# Nanobody substitutions against an Ensifer DUF982 protein

The target is a DUF982 domain-containing protein from Ensifer, and the sequence shown may be a single domain of it. The site is largely helical, with a short loop running through it.

Target sequence: MVESWNKCVIISLPELDGAQIVWTPNKATVLLGENWPAASGVAYFDAVDKCSDAMVGTYPWEQVRVAFIAAIAEAKVTRLR

Starting nanobody (VHH): EVQLVESGGGLVQPGGSLRLSCAASGSIYDIDLVAWYRQAPGKGRELVAGINKEDTTVYADSVKGRFTISRDNAKNTLYLQMNSLRPEDTAVYYCAFFEFAPLFASFLFYWGQGTLVTVSS

In silico complex, binder last:
């Protein structure tokens, strides 16, 4: 089982102090569910779907990272890395 | 326990219309996202349309202006009105309900069995 992505994603969210360093679909899921600035849009729904699949082992974790980055861009979340 | 049953699929000629329904039973009070997805043979599952908790709707670019998602809270039913159908809309269509469960730090998801839509002359 892969414990993390090969490269993290670092973002800044309006509701949270400090940069959020995201290494896993698990962390991405929490941010999407609890702290996302606009829970709408195709990329948001796609990221939620893929994170859910990855957490049950039916979707590749690196592809989830791609979907998460698309949701970041869609929501205009500040990406630091 | 939530059970989702889709209906309304079938064979239709290009340019035609269909209305898909998804009846939900059980307790759905805390559902965060409701959506229609589709999967064509040999392709991955893709979002068609969705509604979030604030009633904001979203549509895939390929269906904008042709499909309309709606929800009847009194009947616990989700709808997809599909107009101006094209052969590329041929797929199995699934309704999905997603609930974020903070205690488990995960989305709980519920899927229907799917209903086939075939658009062919």
């Amino acid at each position: 089982m892969v414990e993390s992505w090969n490269k993290c994603v670092i973002i800044s969210l309006p509701e949270l102090d400090g940069a959020q360093i995201v290494w896993t679909p698990n962390k991405a899921t929490v941010l999407l569910g609890e702290n996302w600035p606009a829970a709408s849009g195709v990329a948001y729904f796609d990221a939620v779907d893929k994170c859910s699949d990855a957490m049950v082992g039916t979707y590749p974790w690196e592809q989830v990272r791609v979907a998460f980055i698309a949701a970041i861009a869609e929501a205009k979340v500040t990406r630091l890395r | 326990e939530v059970q989702l049953v889709e209906s309304g699929g079938g064979l239709v000629q290009p340019g035609g219309s269909l209305r898909l329904s998804c009846a939900a039973s059980g307790s759905i009070y805390d559902i965060d996202l409701v959506a229609w997805y589709r999967q064509a043979p040999g392709k991955g599952r893709e979002l068609v349309a969705g509604i979030n908790k604030e009633d904001t709707t979203v549509y895939a670019d390929s269906v904008k202006g042709r499909f309309t998602i709606s929800r009847d809270n009194a009947k616990n039913t989700l709808y997809l009105q599909m107009n101006s159908l094209r052969p590329e809309d041929t797929a199995v269509y699934y309704c999905a309900f997603f609930e974020f469960a903070p205690l488990f730090a995960s989305f709980l998801f519920y899927w229907g069995q799917g209903t086939l839509v075939t658009v062919s002359s």

Residues are numbered sequentially along each chain, not by an antibody scheme. All structures and binding effects here are model predictions, not experimental findings.

On the target, the site comprises a helical stretch from Thr29 to Glu34, a loop from Ala38 to Gly41, and a helix bearing Val42, Phe45, Val48, Asp49, Ser52 and Asp53. The binder's CDR2 lies along the loop, CDR1 and the framework meet the latter helix, and CDR3 reaches both helical stretches. Each variant is built on, and compared with, the best design so far, called the working design.

## Tyr59Ile and Ala105Gly

Note on Tyr59Ile with Ala105Gly: the pair improves predicted affinity. CDR2 position 59 only grazes target Val42 before and after. In CDR3, Gly105 brushes target Asn26, Thr29 and Val30, where alanine brushed Thr29, Val30 and Met55, and binder Phe100 gains packing on target Val30. Glycine may let CDR3 settle differently, but neither substitution can be credited alone. Both are carried forward.

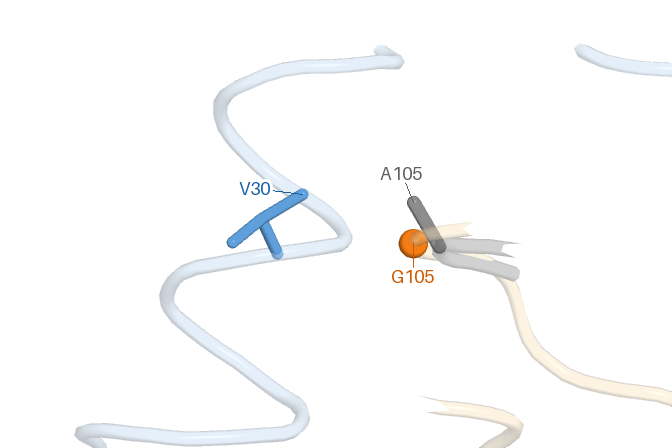
Ala105Gly near target Val30, with the old side chain in gray, the new in orange and target residues in blue. Here and below, any dashes link polar atoms that lie close in one sampled model; the text follows the consensus of the predictions, so the two can differ.

## Phe100Tyr

Given Phe100Tyr, predicted binding stays about level. The added hydroxyl lets this CDR3 residue hydrogen-bond to target Glu34, and the ring still rests on Gly33 and Glu34 but leaves Thr29 and Val30. CDR2 contacts also shift, with binder Asn52 trading the target's Ala39 backbone for Ser40. Gains and losses may cancel, and Phe100 stays.

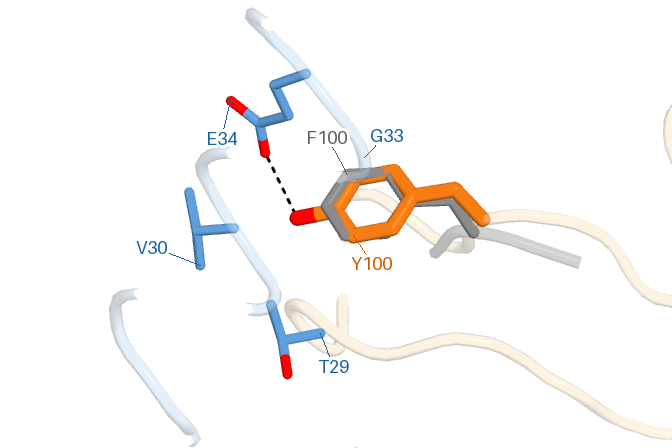
Phe100Tyr with target Thr29, Val30, Gly33 and Glu34.

## Gly50Trp and Ile51Leu

Status of Gly50Trp with Ile51Leu: predicted affinity falls far below the working design's. Both original CDR2 residues lightly touch target Phe45, and the variant yields no reliable pose. Tryptophan may be too large for a space that held only glycine, though the substitutions are not separated. Neither is kept.

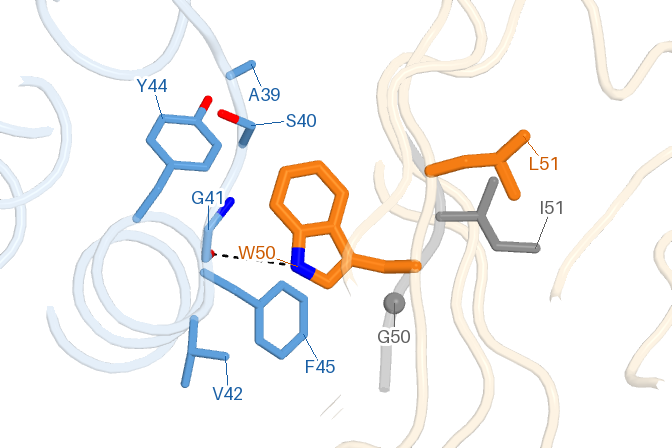
Gly50Trp and Ile51Leu with target Ala39 to Val42, Tyr44 and Phe45.

## Phe100Glu

The way I see it, Phe100Glu is a non-event for predicted binding. Glutamate keeps the packing on target Gly33 and Glu34, loses Thr29 and Val30, and puts a negative charge near that of Glu34. This exacts no clear cost, perhaps because other contacts compensate, such as a new hydrogen bond from binder Trp111 to target Ser52. Phe100 stays.

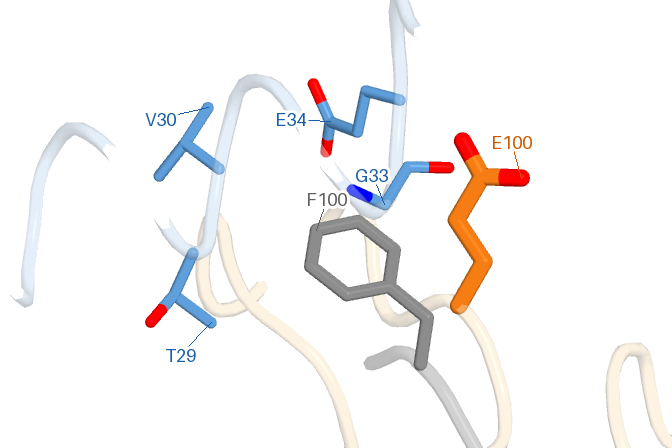
Phe100Glu with target Thr29, Val30, Gly33 and Glu34.

## Val58Ser

Note on Val58Ser: it improves predicted affinity. Valine in CDR2 packs against target Gly41, Val42 and Phe45. Serine gives up Val42 but hydrogen-bonds to the Gly41 backbone, while binder Asn52 gains a bond to the target's Ala38 backbone. A small polar side chain seems to suit the loop's exposed backbone. Ser58 joins the working design.

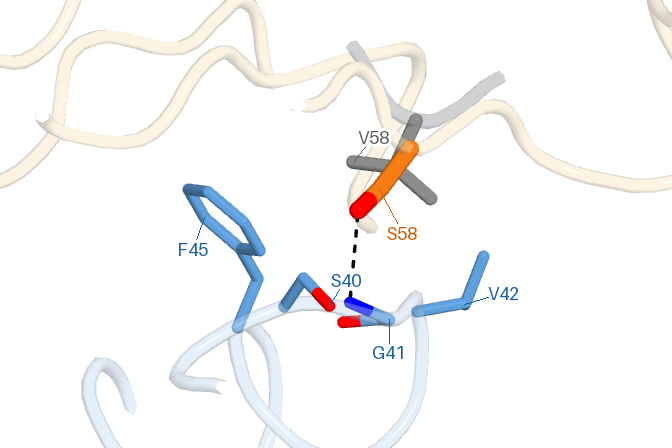
Val58Ser with target Ser40, Gly41, Val42 and Phe45.

## Phe98Ile

With Phe98Ile, predicted binding rises. The CDR3 phenylalanine packs on target Val48, which isoleucine hardly reaches. However, binder Phe107 now contacts target Leu32, and binder Phe109 contacts target Val48 and Asp49. Less bulk at 98 plausibly lets these neighbouring rings lie closer to the target. Ile98 is carried forward.

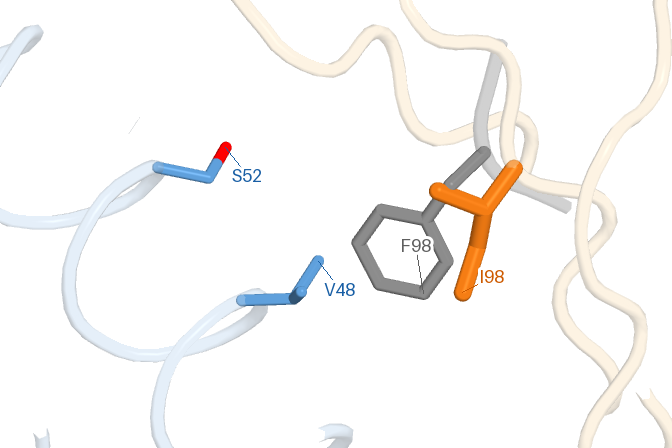
Phe98Ile with target Val48 and Ser52.

## Gly50Ile

Status of Gly50Ile: predicted affinity is greatly diminished. Isoleucine packs on target Val42 and Phe45, where glycine only skimmed Phe45. Meanwhile, binder Ser58 loses its bond to target Gly41 and its packing on Phe45. The added side chain appears to wedge CDR2 away, so even a hydrophobic match can be costly. Gly50 stays.

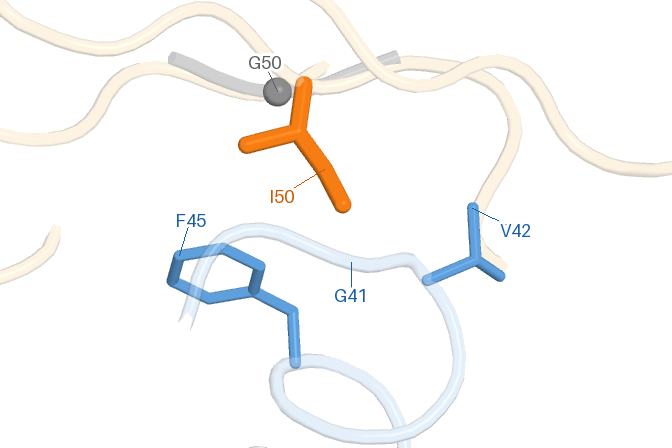
Gly50Ile with target Gly41, Val42 and Phe45.

## Gly50Asp and Ile51Leu

As I read it, Gly50Asp with Ile51Leu is a large loss for predicted binding. With no dependable pose, there are no new contacts to interpret. Aspartate would bring both bulk and charge beside target Phe45, although Leu51 may contribute. Both are dropped.

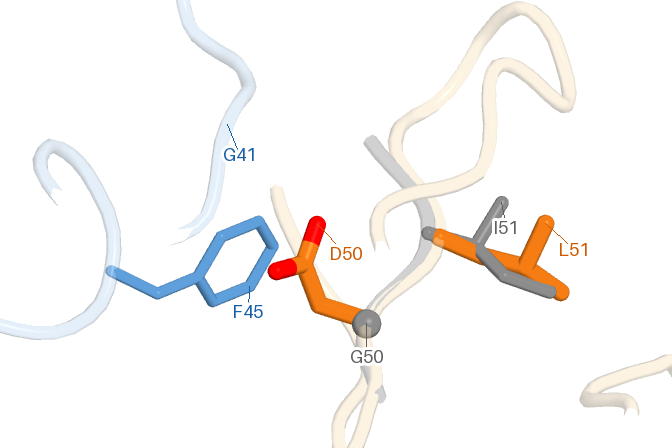
Gly50Asp and Ile51Leu, laid onto the earlier design's pose, with target Gly41 and Phe45.

## Leu33Pro and Phe107Tyr

Note on Leu33Pro with Phe107Tyr: the pair sharply weakens predicted affinity. Leu33 in CDR1 packs on target Tyr44 and Phe45, and Phe107 in CDR3 on target Thr29, Leu32, Gly33 and Val48. The variant has no trustworthy placement. Proline could distort CDR1, or the hydroxyl could fit poorly in a largely nonpolar patch. Neither is retained.

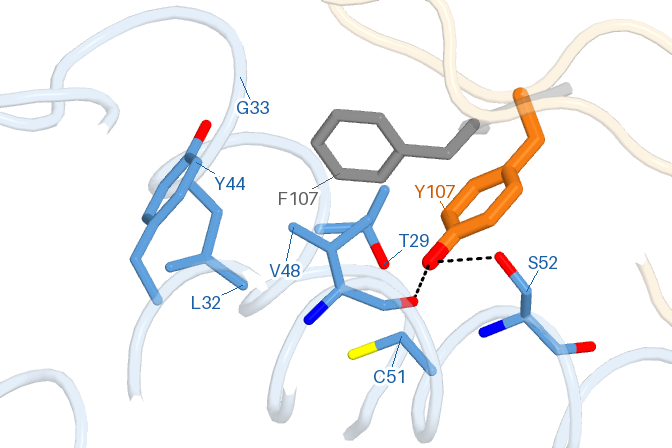
Phe107Tyr with target Thr29, Leu32, Gly33, Tyr44, Val48, Cys51 and Ser52.

## Ser58Arg

Given Ser58Arg, predicted binding drops. Arginine still packs on target Gly41 and Phe45, but its hydrogen bond goes to the Ser40 backbone instead of Gly41. Binder Asn52 loses its bond to target Ala39, and binder Thr56 leaves target Ser40. The long side chain probably disturbs how CDR2 sits on the loop. Ser58 stays.

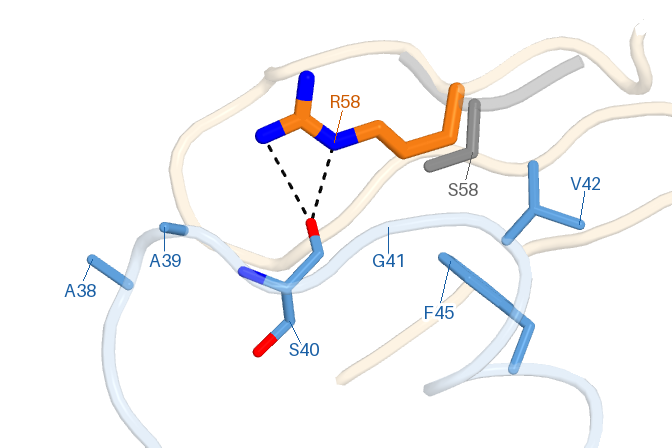
Ser58Arg with target Ala38 to Val42 and Phe45.

## Phe100Tyr with Ser58 and Ile98 present

Status of Phe100Tyr on this background: predicted affinity improves. As before, tyrosine gives up target Thr29 and Val30, keeps Gly33 and Glu34, and hydrogen-bonds to Glu34. This time no contacts are lost elsewhere, which may let the new bond pay off. A substitution's value can depend on the residues around it. Tyr100 is carried forward.

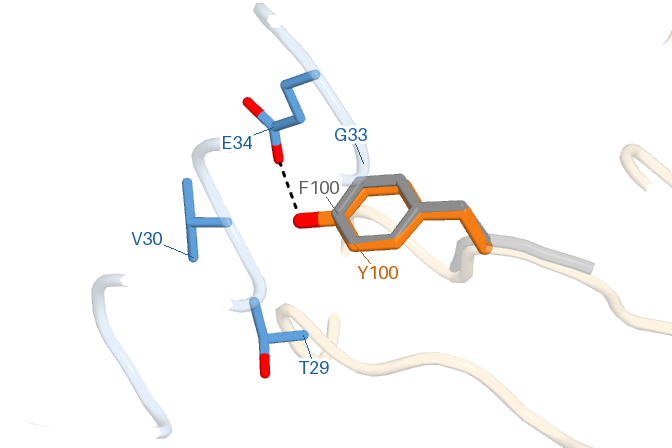
Phe100Tyr with target Thr29, Val30, Gly33 and Glu34.

## Ile59Phe

To my eye, Ile59Phe makes little difference to predicted binding. Either side chain merely grazes target Val42, so the larger ring seems to find nothing more to pack against. Ile59 stays.

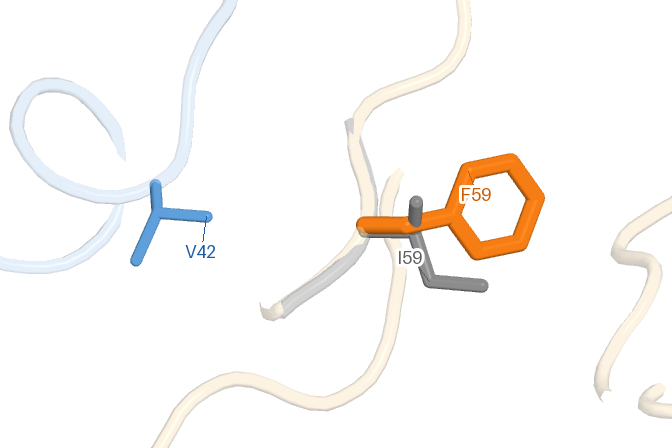
Ile59Phe beside target Val42.

## Ala35Ile

Note on Ala35Ile: it weakens predicted affinity. Both residues pack on target Phe45 from CDR1. With isoleucine, binder Tyr37 switches its hydrogen bond from the target's Phe45 backbone to Asp49, and the backbone of binder Phe107 loses its bond to target Ser52. The extra bulk likely nudges the helix out of its fit. Ala35 stays.

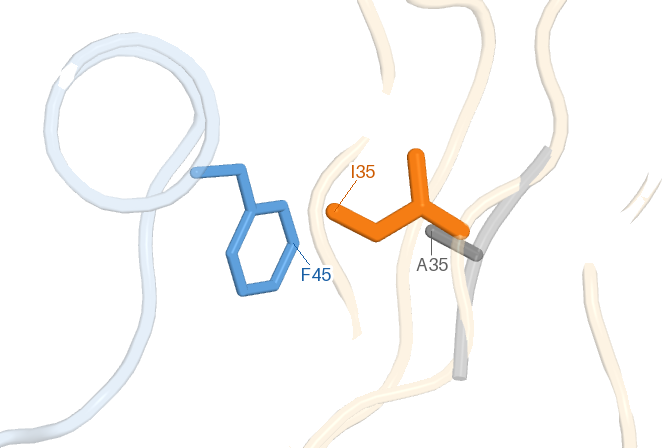
Ala35Ile against target Phe45.

## Thr56Gly

With Thr56Gly, predicted binding holds roughly steady. Threonine in CDR2 rests on target Ser40, whereas glycine makes no lasting contact, and binder Leu33 also slips off target Val48. These contacts apparently contribute little. The working design keeps Thr56.

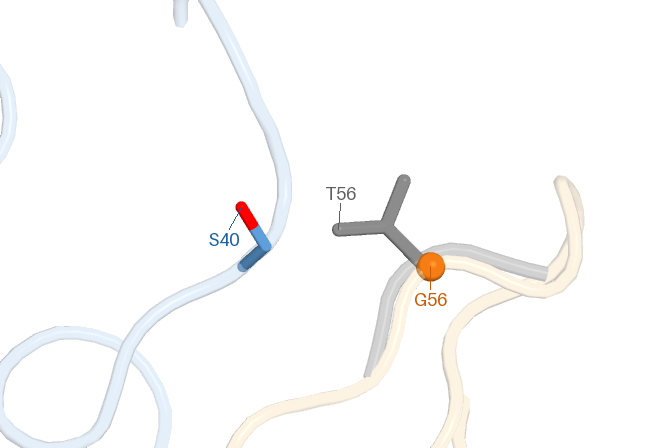
Thr56Gly beside target Ser40.

## Gly50Asn and Phe107Ile

Status of Gly50Asn with Phe107Ile: predicted affinity is much reduced, and no convincing pose emerges. Asparagine adds a side chain beside target Phe45, while isoleucine removes the ring that spans target Thr29, Leu32, Gly33 and Val48. Crowding at 50 could suffice, so the effect of Ile107 is unresolved. Both are discarded.

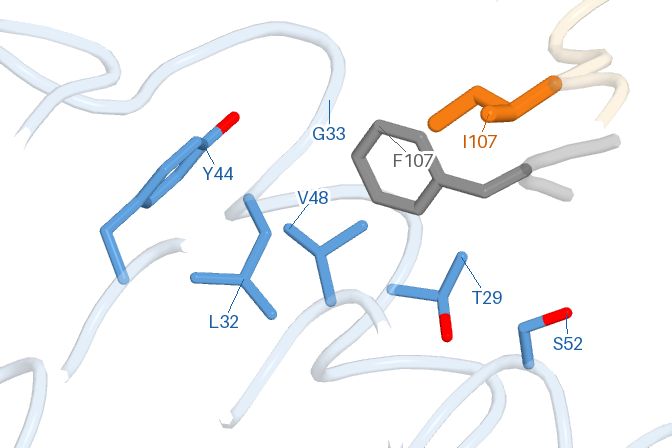
Phe107Ile, laid onto the earlier design's pose, with target Thr29, Leu32, Gly33, Tyr44, Val48 and Ser52.

## Ser58Pro

The way I see it, Ser58Pro is a major loss for predicted binding. Proline keeps only the packing on target Phase-helix residue Phe45 and loses both the bond and the packing to Gly41. Binder Asn52 and Thr56 also let go of target Ala39 and Ser40. Proline cannot donate a hydrogen bond and may bend this strand. Ser58 stays.

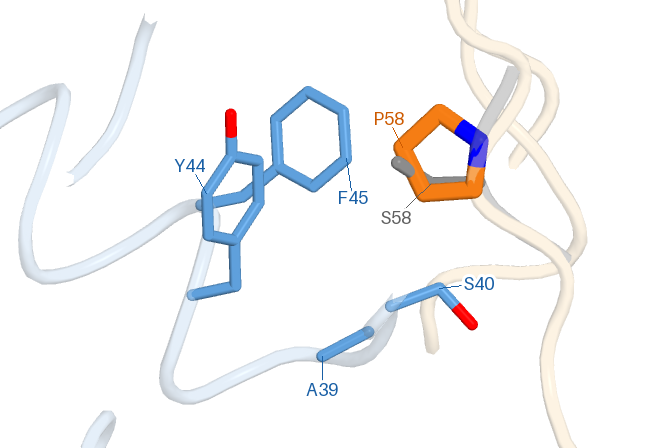
Ser58Pro, with the old binder laid onto the new pose, near target Ala39, Ser40, Tyr44 and Phe45.

## Phe109His

Note on Phe109His: it leaves predicted affinity about as it is. This CDR3 position exchanges packing on target Val48, Asp49 and Ser52 for a hydrogen bond to Asp49. Binder Tyr37 also moves its bond to that aspartate, while binder Arg45 loses its salt bridge to it. The reshuffled contacts seem to balance, and Phe109 stays.

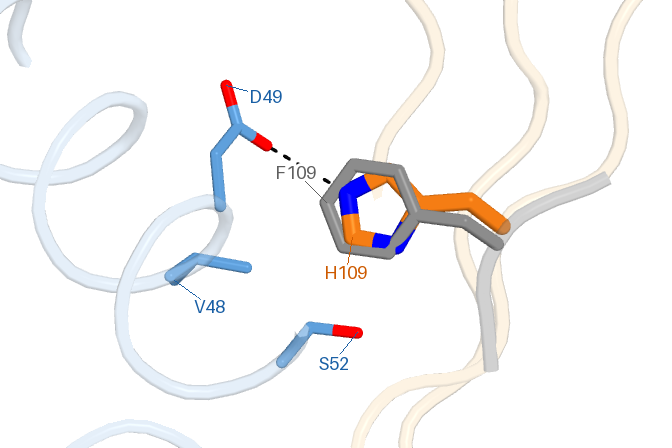
Phe109His with target Val48, Asp49 and Ser52.

## Ser58Thr

Given Ser58Thr, predicted binding is essentially unchanged. Threonine preserves the bond to the target's Gly41 backbone and adds packing on Val42, while binder Thr56 loses target Ser40. This supports the inference that a short hydroxyl side chain is what suits position 58. Ser58 stays.

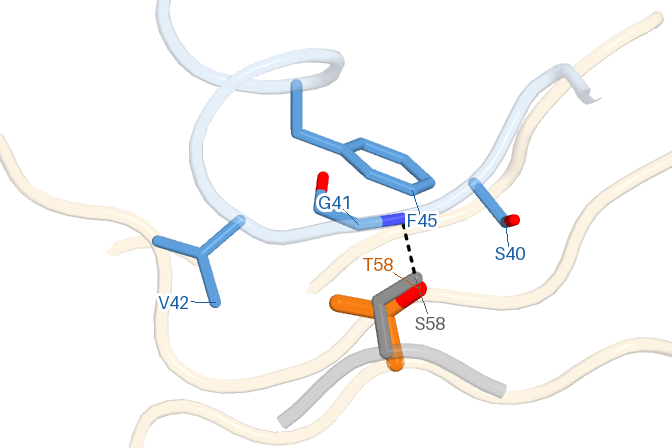
Ser58Thr with target Ser40, Gly41, Val42 and Phe45.

## Gly50Phe and Ile59Thr

Status of Gly50Phe with Ile59Thr: predicted affinity falls steeply. Phe50 packs across target Ser40, Gly41, Val42 and Phe45, but binder Ser58 loses its packing on Phe45 and binder Tyr37 its bond to that residue's backbone. Position 59 still only skims target Val42. Crowding at 50 is the likelier cause, though it is not isolated here. Neither is kept.

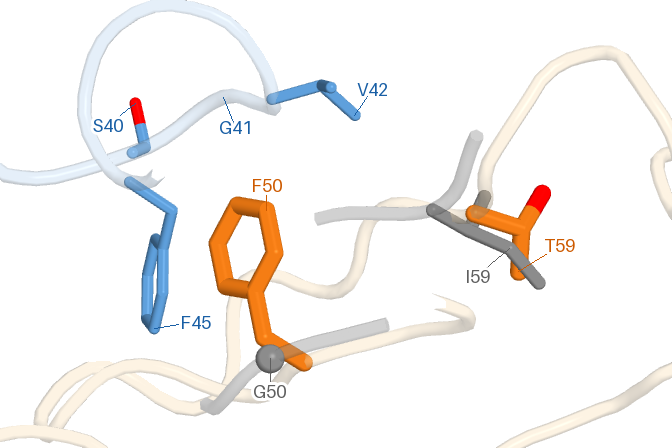
Gly50Phe and Ile59Thr with target Ser40, Gly41, Val42 and Phe45.

## The resulting design

The best design carries Val58Ser, Tyr59Ile, Phe98Ile, Phe100Tyr and Ala105Gly. It is predicted to bind far better than the starting nanobody, and its interface is modelled with confidence.

Final sequence: EVQLVESGGGLVQPGGSLRLSCAASGSIYDIDLVAWYRQAPGKGRELVAGINKEDTTSIADSVKGRFTISRDNAKNTLYLQMNSLRPEDTAVYYCAFIEYAPLFGSFLFYWGQGTLVTVSS

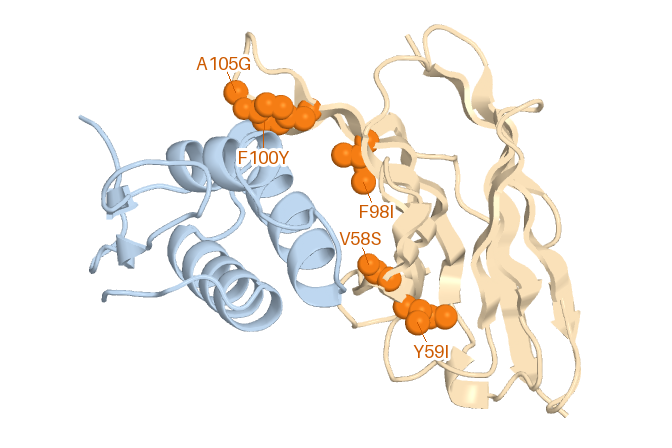
The whole final complex, with the target in pale blue, the binder in pale orange and side chains that differ from the start as orange spheres.

## What the target wants from a binder

The predictions favor a close fit around target Phe45, provided by binder Leu33, Ala35, Tyr37 and Leu47, with glycine at binder position 50. Along the target's loop, they favor serine or threonine at 58 bonding to the Gly41 backbone, alongside binder Asn52 bonding to target Ala38 and Ala39. Binder positions 56 and 59 appear more forgiving.

In CDR3, the favored arrangement has isoleucine at 98, leaving Phe107 and Phe109 to cover the target surface around Leu32, Val48 and Ser52. Histidine is tolerated at 109, and substitutions at 107 were never tested alone. Tyrosine at 100 bonds to target Glu34, with a predicted benefit only once Ser58 and Ile98 are present. In the framework, binder Arg45 pairs with target Asp49 and Asp53.

The predictions argue against added bulk at binder positions 35 and 50, and against arginine or proline at 58. Near target Phe45, they favor leaving room over filling it with a larger side chain.